The binder covers a largely helical surface of a putative bacterial toxin-antitoxin system toxin of the PIN family. Leucines and a loop tryptophan make this surface partly hydrophobic, with charged residues, mostly glutamates, around them.

Target sequence: MRVLLDSNVFVSAVLLGRNCEEILSLARAGVLQLLSSEGILSEVERVMRRKFRWSQAEAGQLVEELRSLCTLVECDPCGVEFLPDPDDAKVLACAVAGKVDVIVTGDRKHLLPLGRFRGVPIISPAEFLDRLG

Starting binder, a nanobody: EVQLVESGGGLVQPGGSLRLSCAASGFTFSTYNMAWYRQAPGKGRELVAGILRQGATDYADSVKGRFTISRDNAKNTLYLQMNSLRPEDTAVYYCAATSSPLAMRDSWEHWGQGTLVTVSS

Here is the predicted structure of the unmutated complex.
Amino acid sequence: MRVLLDSNVFVSAVLLGRNCEEILSLARAGVLQLLSSEGILSEVERVMRRKFRWSQAEAGQLVEELRSLCTLVECDPCGVEFLPDPDDAKVLACAVAGKVDVIVTGDRKHLLPLGRFRGVPIISPAEFLDRLG
Amino acid sequence: EVQLVESGGGLVQPGGSLRLSCAASGFTFSTYNMAWYRQAPGKGRELVAGILRQGATDYADSVKGRFTISRDNAKNTLYLQMNSLRPEDTAVYYCAATSSPLAMRDSWEHWGQGTLVTVSS
């Protein structure tokens, strides 16, 4: 199963653990394949440094561990430039380029309300784990 | 050199309390995720409680409401407050640490030697 995680899922795994961390543990165990992009991982680094005051060394270590956990894809934003939130556009572009089976996000404002994008379901971390159950 | 040294174990009656401590050295404590594990005789090592560098905690179902994990970054010390102890809590308790910023479910880099807790009726 090819899974794309929004940046907020990675941030939540680091700060809160629980469902978001469980998804990462499943990826590390080889139960699922995480697809991501440098754009998504750069957003994780930026959030940890700017909002949570992590040092460059700490945030860098996090990104390196995420990079080793994920299959990175090059994302072309051309097909999703119309979206008002550039972070949403990065996620959807990566999902298309990576041919993912599912998008997992905590974004209740923009991504979750879409429900699907080009046939790919967009669901919460809790919903994703329930479907694996 | 990384060291984790547990203390505070001992013999206690059912219903009693103990507080375990884990003194840490040789790394930047505030950037590590920490956990307590236990191993009862003849059983595998199991997670008791974990605490992330940012303070979020999680507990095994068997200890929820009775045990409290905490950390004091100024003292480089991890704690486990154990209340309402039961004979099934009898085990060697281990402190664990990882530099990985990801959460508590993954491989742990460092382990203490353990402290024995015996709950005897």

Numbering is sequential along each chain and follows no antibody scheme. All structures and effects on binding are computational judgements drawn from a predicted interface, and none is measured. Each candidate is made from the baseline, the best design so far, and compared with it.

## Candidate 1

Introduced into the starting design, T to A at position 31, Q to M at 54 and D to Q at 106 produce a predicted gain in binding. In CDR2, M54 keeps the glutamine's contact with target L15 and adds F52 and W54, aromatic partners suited to its nonpolar chain. In CDR3, Q106 rests against target R28, whereas the aspartate has no regular partner. Position 31, in CDR1, grazes target E58 either way. All three mutations are carried forward, their individual contributions unresolved.

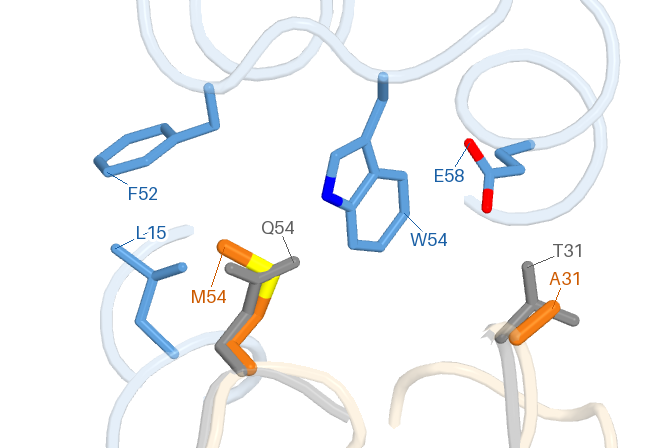
Q to M at position 54 and T to A at 31 near target L15, F52, W54 and E58, with old side chains gray, new ones orange and target residues blue. These views use one predicted model apiece and draw its polar contacts as dashes; the text goes by what most predictions agree on, which may be fewer bonds.

## Candidate 2

Carrying M to Q at position 54, P to Y at 101 and A to L at 103, the binder is predicted to bind more strongly than the baseline. In CDR3, Y101 retains the proline's contacts with target W54, Q61 and L62, adds E58 and makes a backbone hydrogen bond to E65. L103 meets target L16, where alanine only brushes E21. These larger residues may outweigh the losses: binder Q54 retains only target W54, and binder R53 gives up its salt bridge to target E58. This becomes the baseline.

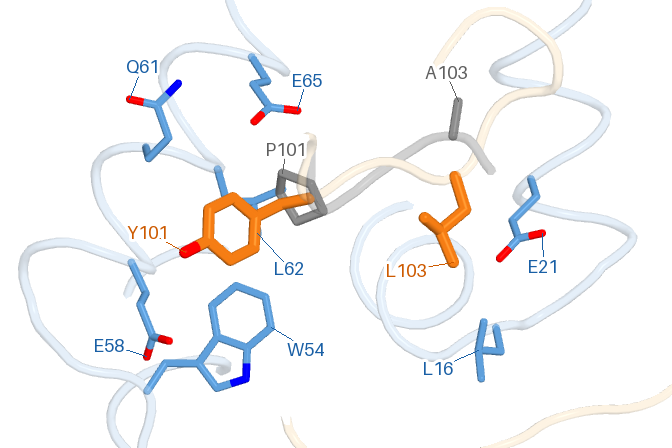
P to Y at position 101 and A to L at 103, with target L16, W54, E58, Q61 and L62.

## Candidate 3

Substituting D to W at position 58, M to Y at 104 and Q to D at 106 sharply reduces predicted affinity. In the baseline, binder D58 touches target L16, M104 lies against target L24, S25, R28 and L69, and Q106 hydrogen bonds to the backbone of target S25. The candidate cannot be placed reliably, so no new contacts explain the loss, and it is dropped.

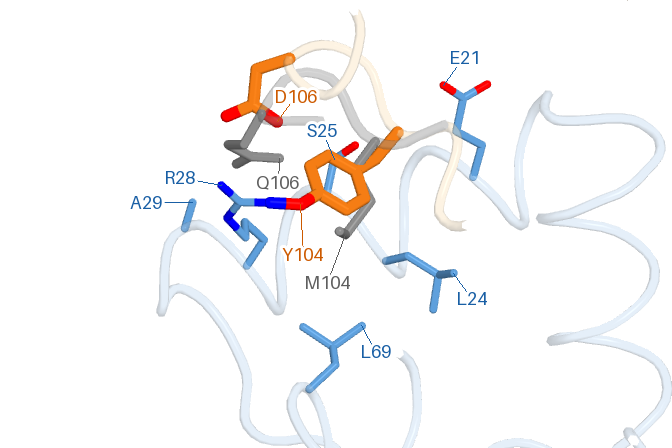
M to Y at position 104 and Q to D at 106, with target L24, S25, R28 and L69.

## Candidate 4

The variant with D to W at position 58 and Q to D at 106 shows better predicted binding and becomes the baseline. In a shifted pose, position 58 in CDR2 exchanges target L16 for L15, and D106 replaces the glutamine's contacts with a salt bridge to target R28. Binder L52 moves onto target W54 and E58, and binder Q54 hydrogen bonds to target S55. Candidate 3 differs only by Y104, which isolates that tyrosine as harmful here, perhaps because a rigid ring fits poorly where methionine can bend.

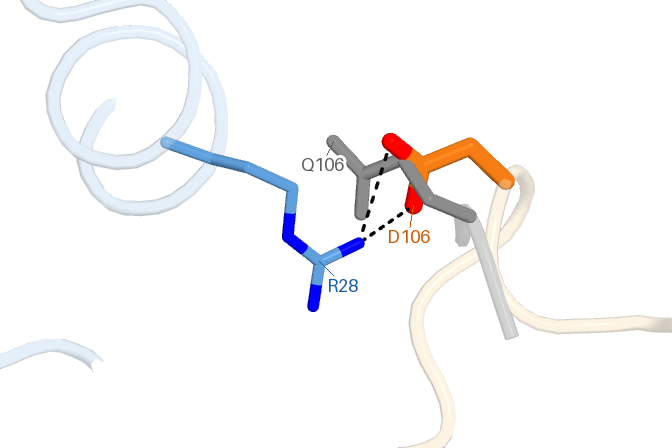
Q to D at position 106 beside target R28, with the old binder superposed on the new pose.

## Candidate 5

With A to T at position 31, W to D at 58 and Y to P at 101, the interface is expected to be far worse than the baseline's. No dependable pose emerges. Binder A31 has no regular partner, so the likelier cause is removing W58 from target L15 and Y101 from the patch around target W54. The baseline stands.

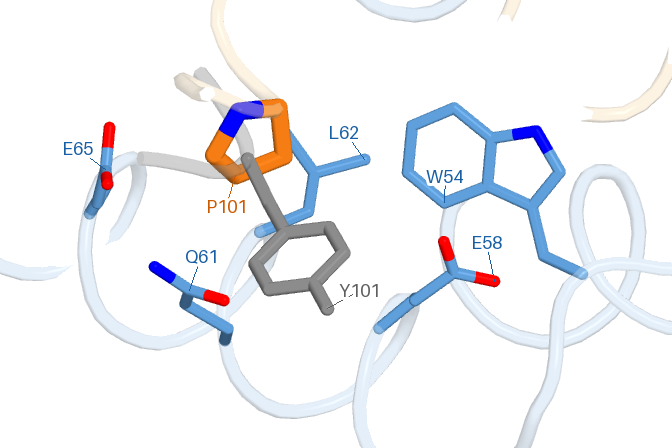
Y to P at position 101, with target W54, E58, Q61, L62 and E65.

## Candidate 6

The predicted consequence of W to V at position 58, L to G at 103 and D to S at 106 is greatly weakened binding. In the baseline, these positions respectively contact target L15, pack against V14 and W54, and pair with R28. Smaller, uncharged replacements plausibly sacrifice both hydrophobic burial and the salt bridge, although the pose is too uncertain to confirm this. None is kept.

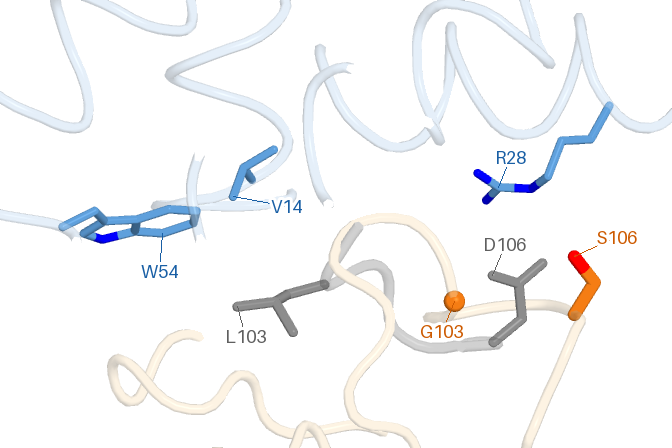
D to S at position 106 and L to G at 103, with target V14, R28 and W54.

## Candidate 7

Introduced into the baseline, L to N at position 52, W to V at 58 and Y to R at 101 produce a large predicted loss in binding. Binder L52 and Y101 both lie against target W54, whose ring may be poorly served by an amide and a charged group. With no trustworthy placement, this remains an inference. The candidate is set aside.

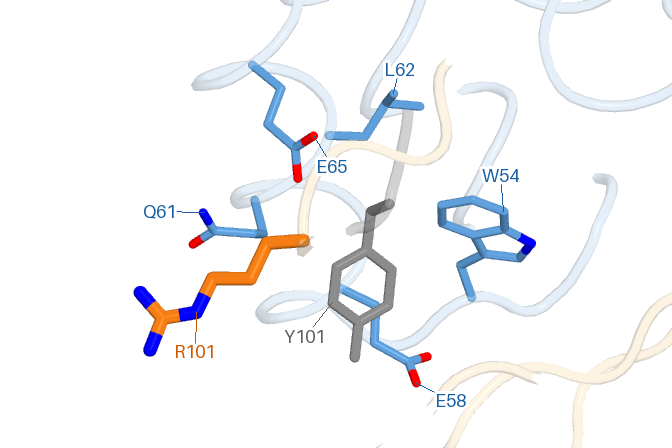
Y to R at position 101 near target W54, E58 and L62, with the variant superposed on the earlier pose.

## Candidate 8

Carrying W to V at position 58, L to W at 102 and D to S at 106, the binder forms a far weaker modelled interaction than the baseline. Binder L102 sits among target L62, E65 and L66, where tryptophan may be too bulky, and serine lacks the charge to pair with target R28. The new contacts cannot be established, and the baseline remains.

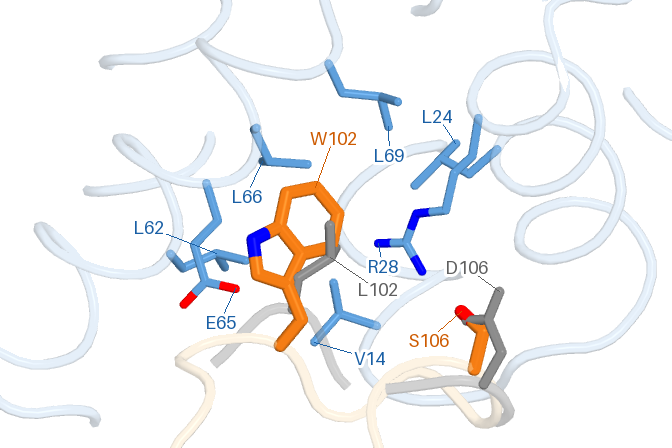
L to W at position 102 and D to S at 106 near target R28, L62 and L66, with the variant superposed on the earlier pose.

## Candidate 9

Substituting Y to L at position 101 and L to G at 103 greatly reduces predicted affinity. L101 keeps all the tyrosine's partners, but G103 loses target V14 and W54 and only skims A13 and E21. As the pose shifts, binder L52 leaves target W54 and E58, although binder R53 regains its salt bridge. Lost hydrophobic packing seems the likeliest cause, and neither mutation is retained.

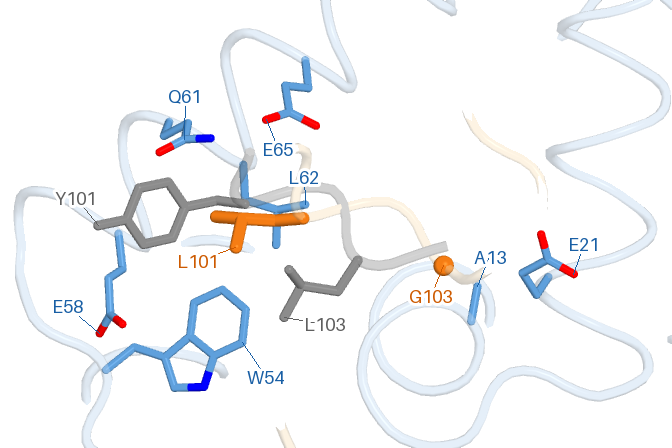
Y to L at position 101 and L to G at 103, with target A13, E21, W54 and L62.

## Candidate 10

The variant with L to G at position 52, R to I at 53 and S to T at 100 shows much poorer predicted binding. G52 forfeits the leucine's packing against target W54 and E58, and T100 loses the serine's hydrogen bond to target E65. I53 gains a backbone hydrogen bond to target E58, apparently too little to compensate. The baseline is unchanged.

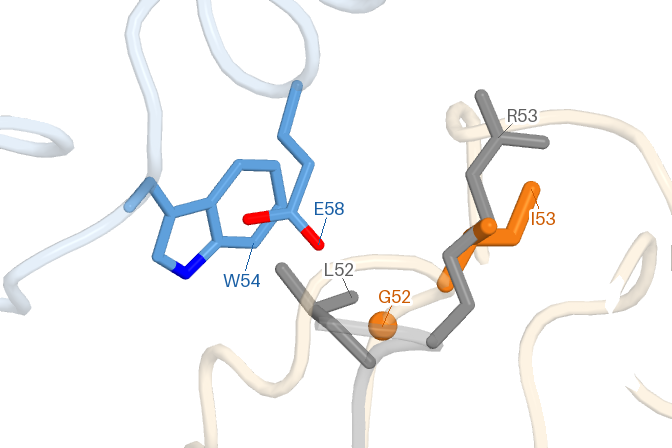
L to G at position 52 and R to I at 53, with target W54 and E58.

## Candidate 11

With R to H at position 53 and Y to W at 59, the interface is expected to be worse than the baseline's. Both CDR2 positions are peripheral: H53 grazes target E58 as the arginine does, and W59 just reaches target L16, whereas the tyrosine has no consistent partner. These contacts do not explain the decline, and the mutations are dropped.

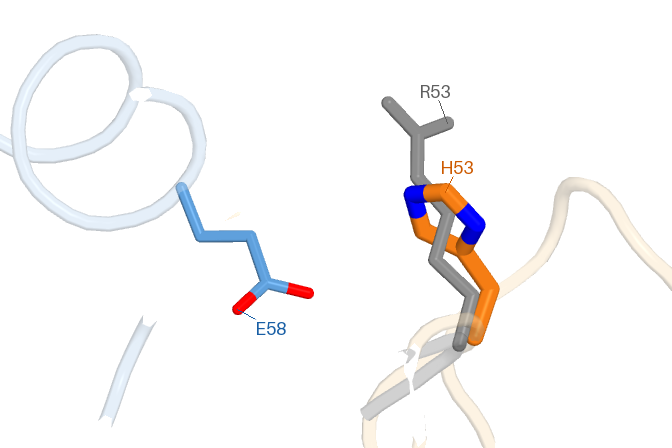
R to H at position 53 beside target E58.

## Candidate 12

The computed consequence of Q to L at position 54, Y to P at 101 and L to R at 102 is severely weakened binding. No reliable complex is obtained. Leucine cannot reproduce the glutamine's hydrogen bond to target S55, proline removes an aromatic ring, and arginine brings charge to a position facing target L62 and L66. Any of these may contribute, and none is kept.

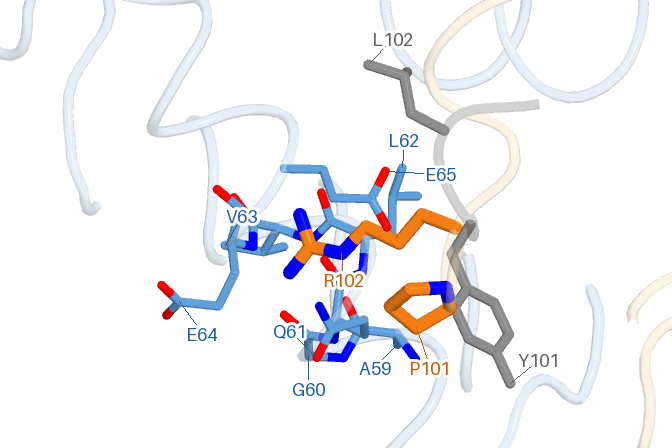
L to R at position 102 and Y to P at 101 near target Q61, L62 and E65, with the variant superposed on the earlier pose.

## Candidate 13

Introduced into the baseline, Q to L at position 54, L to Y at 102 and M to I at 104 produce a large drop in predicted binding. Y102 keeps the leucine's partners and extends to target L24, R28 and L69. However, branched I104 loses target S25 and R28, and L54 loses the hydrogen bond to target S55. Wider contact at one position does not ensure a better interface, and the baseline stands.

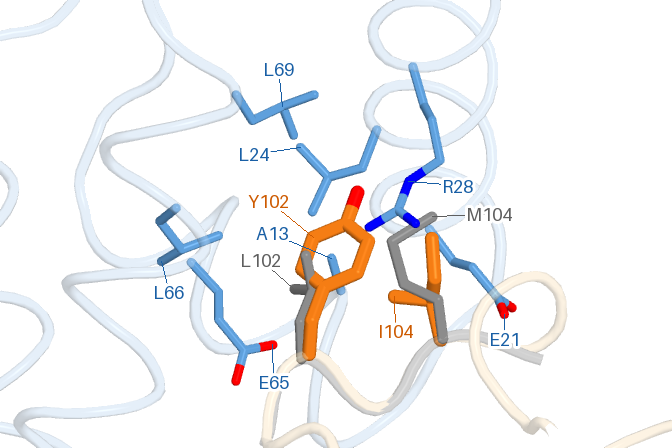
L to Y at position 102 and M to I at 104, with target E21, L24, R28, L66 and L69.

## Candidate 14

Carrying A to Y at position 56, M to D at 104 and D to Q at 106, the binder is predicted to bind far more weakly than the baseline. Y56 turns the alanine's glancing contacts into packing against target L15, F52 and W54, but the pose shifts and binder W58 leaves target L15. D104 takes over the salt bridge to target R28 from position 106 while losing target L24, suggesting that charge pairing may not replace methionine's nonpolar surface. The candidate is discarded.

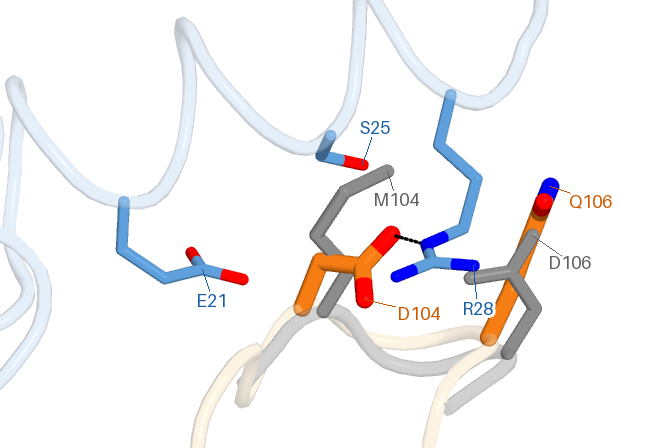
M to D at position 104 and D to Q at 106 near target E21, S25 and R28, with the old binder superposed on the new pose.

## Candidate 15

Substituting W to V at position 58, L to T at 102 and M to F at 104 sharply reduces expected affinity. Threonine offers target L62 and L66 less nonpolar surface, and phenylalanine again puts a rigid ring at the position facing target L24 and R28. The pose is unresolved, so these explanations are tentative. The baseline is retained.

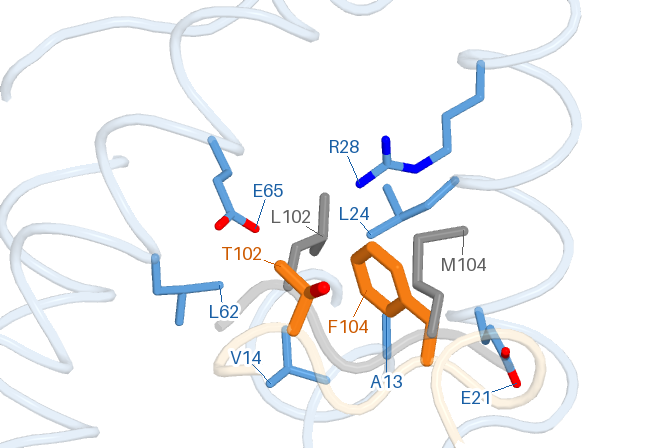
M to F at position 104 and L to T at 102, with target E21, L24, R28, L62 and E65.

## The resulting interface

Candidate 4 is the best design overall, with far better predicted binding than the start. Its net mutations are T to A at position 31, D to W at 58, P to Y at 101 and A to L at 103.

Final sequence: EVQLVESGGGLVQPGGSLRLSCAASGFTFSAYNMAWYRQAPGKGRELVAGILRQGATWYADSVKGRFTISRDNAKNTLYLQMNSLRPEDTAVYYCAATSSYLLMRDSWEHWGQGTLVTVSS

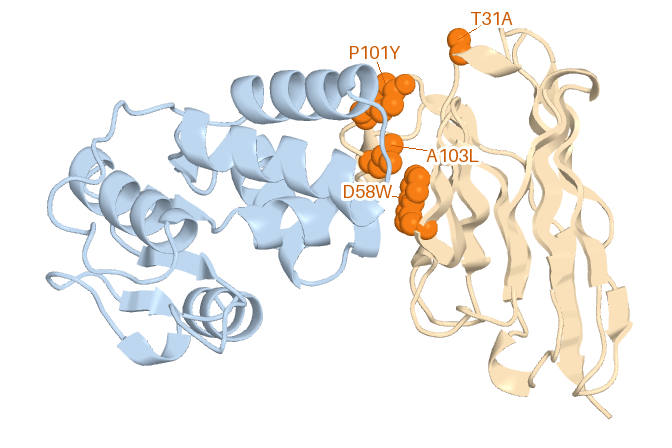
The final complex, with the target pale blue, the binder pale orange and side chains that differ from the start as orange spheres.

The predictions favor a hydrophobic stretch of CDR3: an aromatic Y101 against target W54 and L62, L102 against target L62 and L66, L103 against target V14 and W54, and flexible M104 along target E21, L24, S25 and R28. Polar residues flank it, with S100 hydrogen bonding to target E65 and acidic D106 pairing with target R28. In CDR2, they favor nonpolar L52 on target W54, bulky W58 on target L15 and polar Q54 bonding to target S55.

Because mutations come in groups, most of these preferences are inferred, and only the penalty for tyrosine at 104 is isolated. The predictions also disfavor combinations that put glycine at binder position 52 or 103, valine at 58, an aromatic or polar residue at 102, or a ring, branch or charge at 104.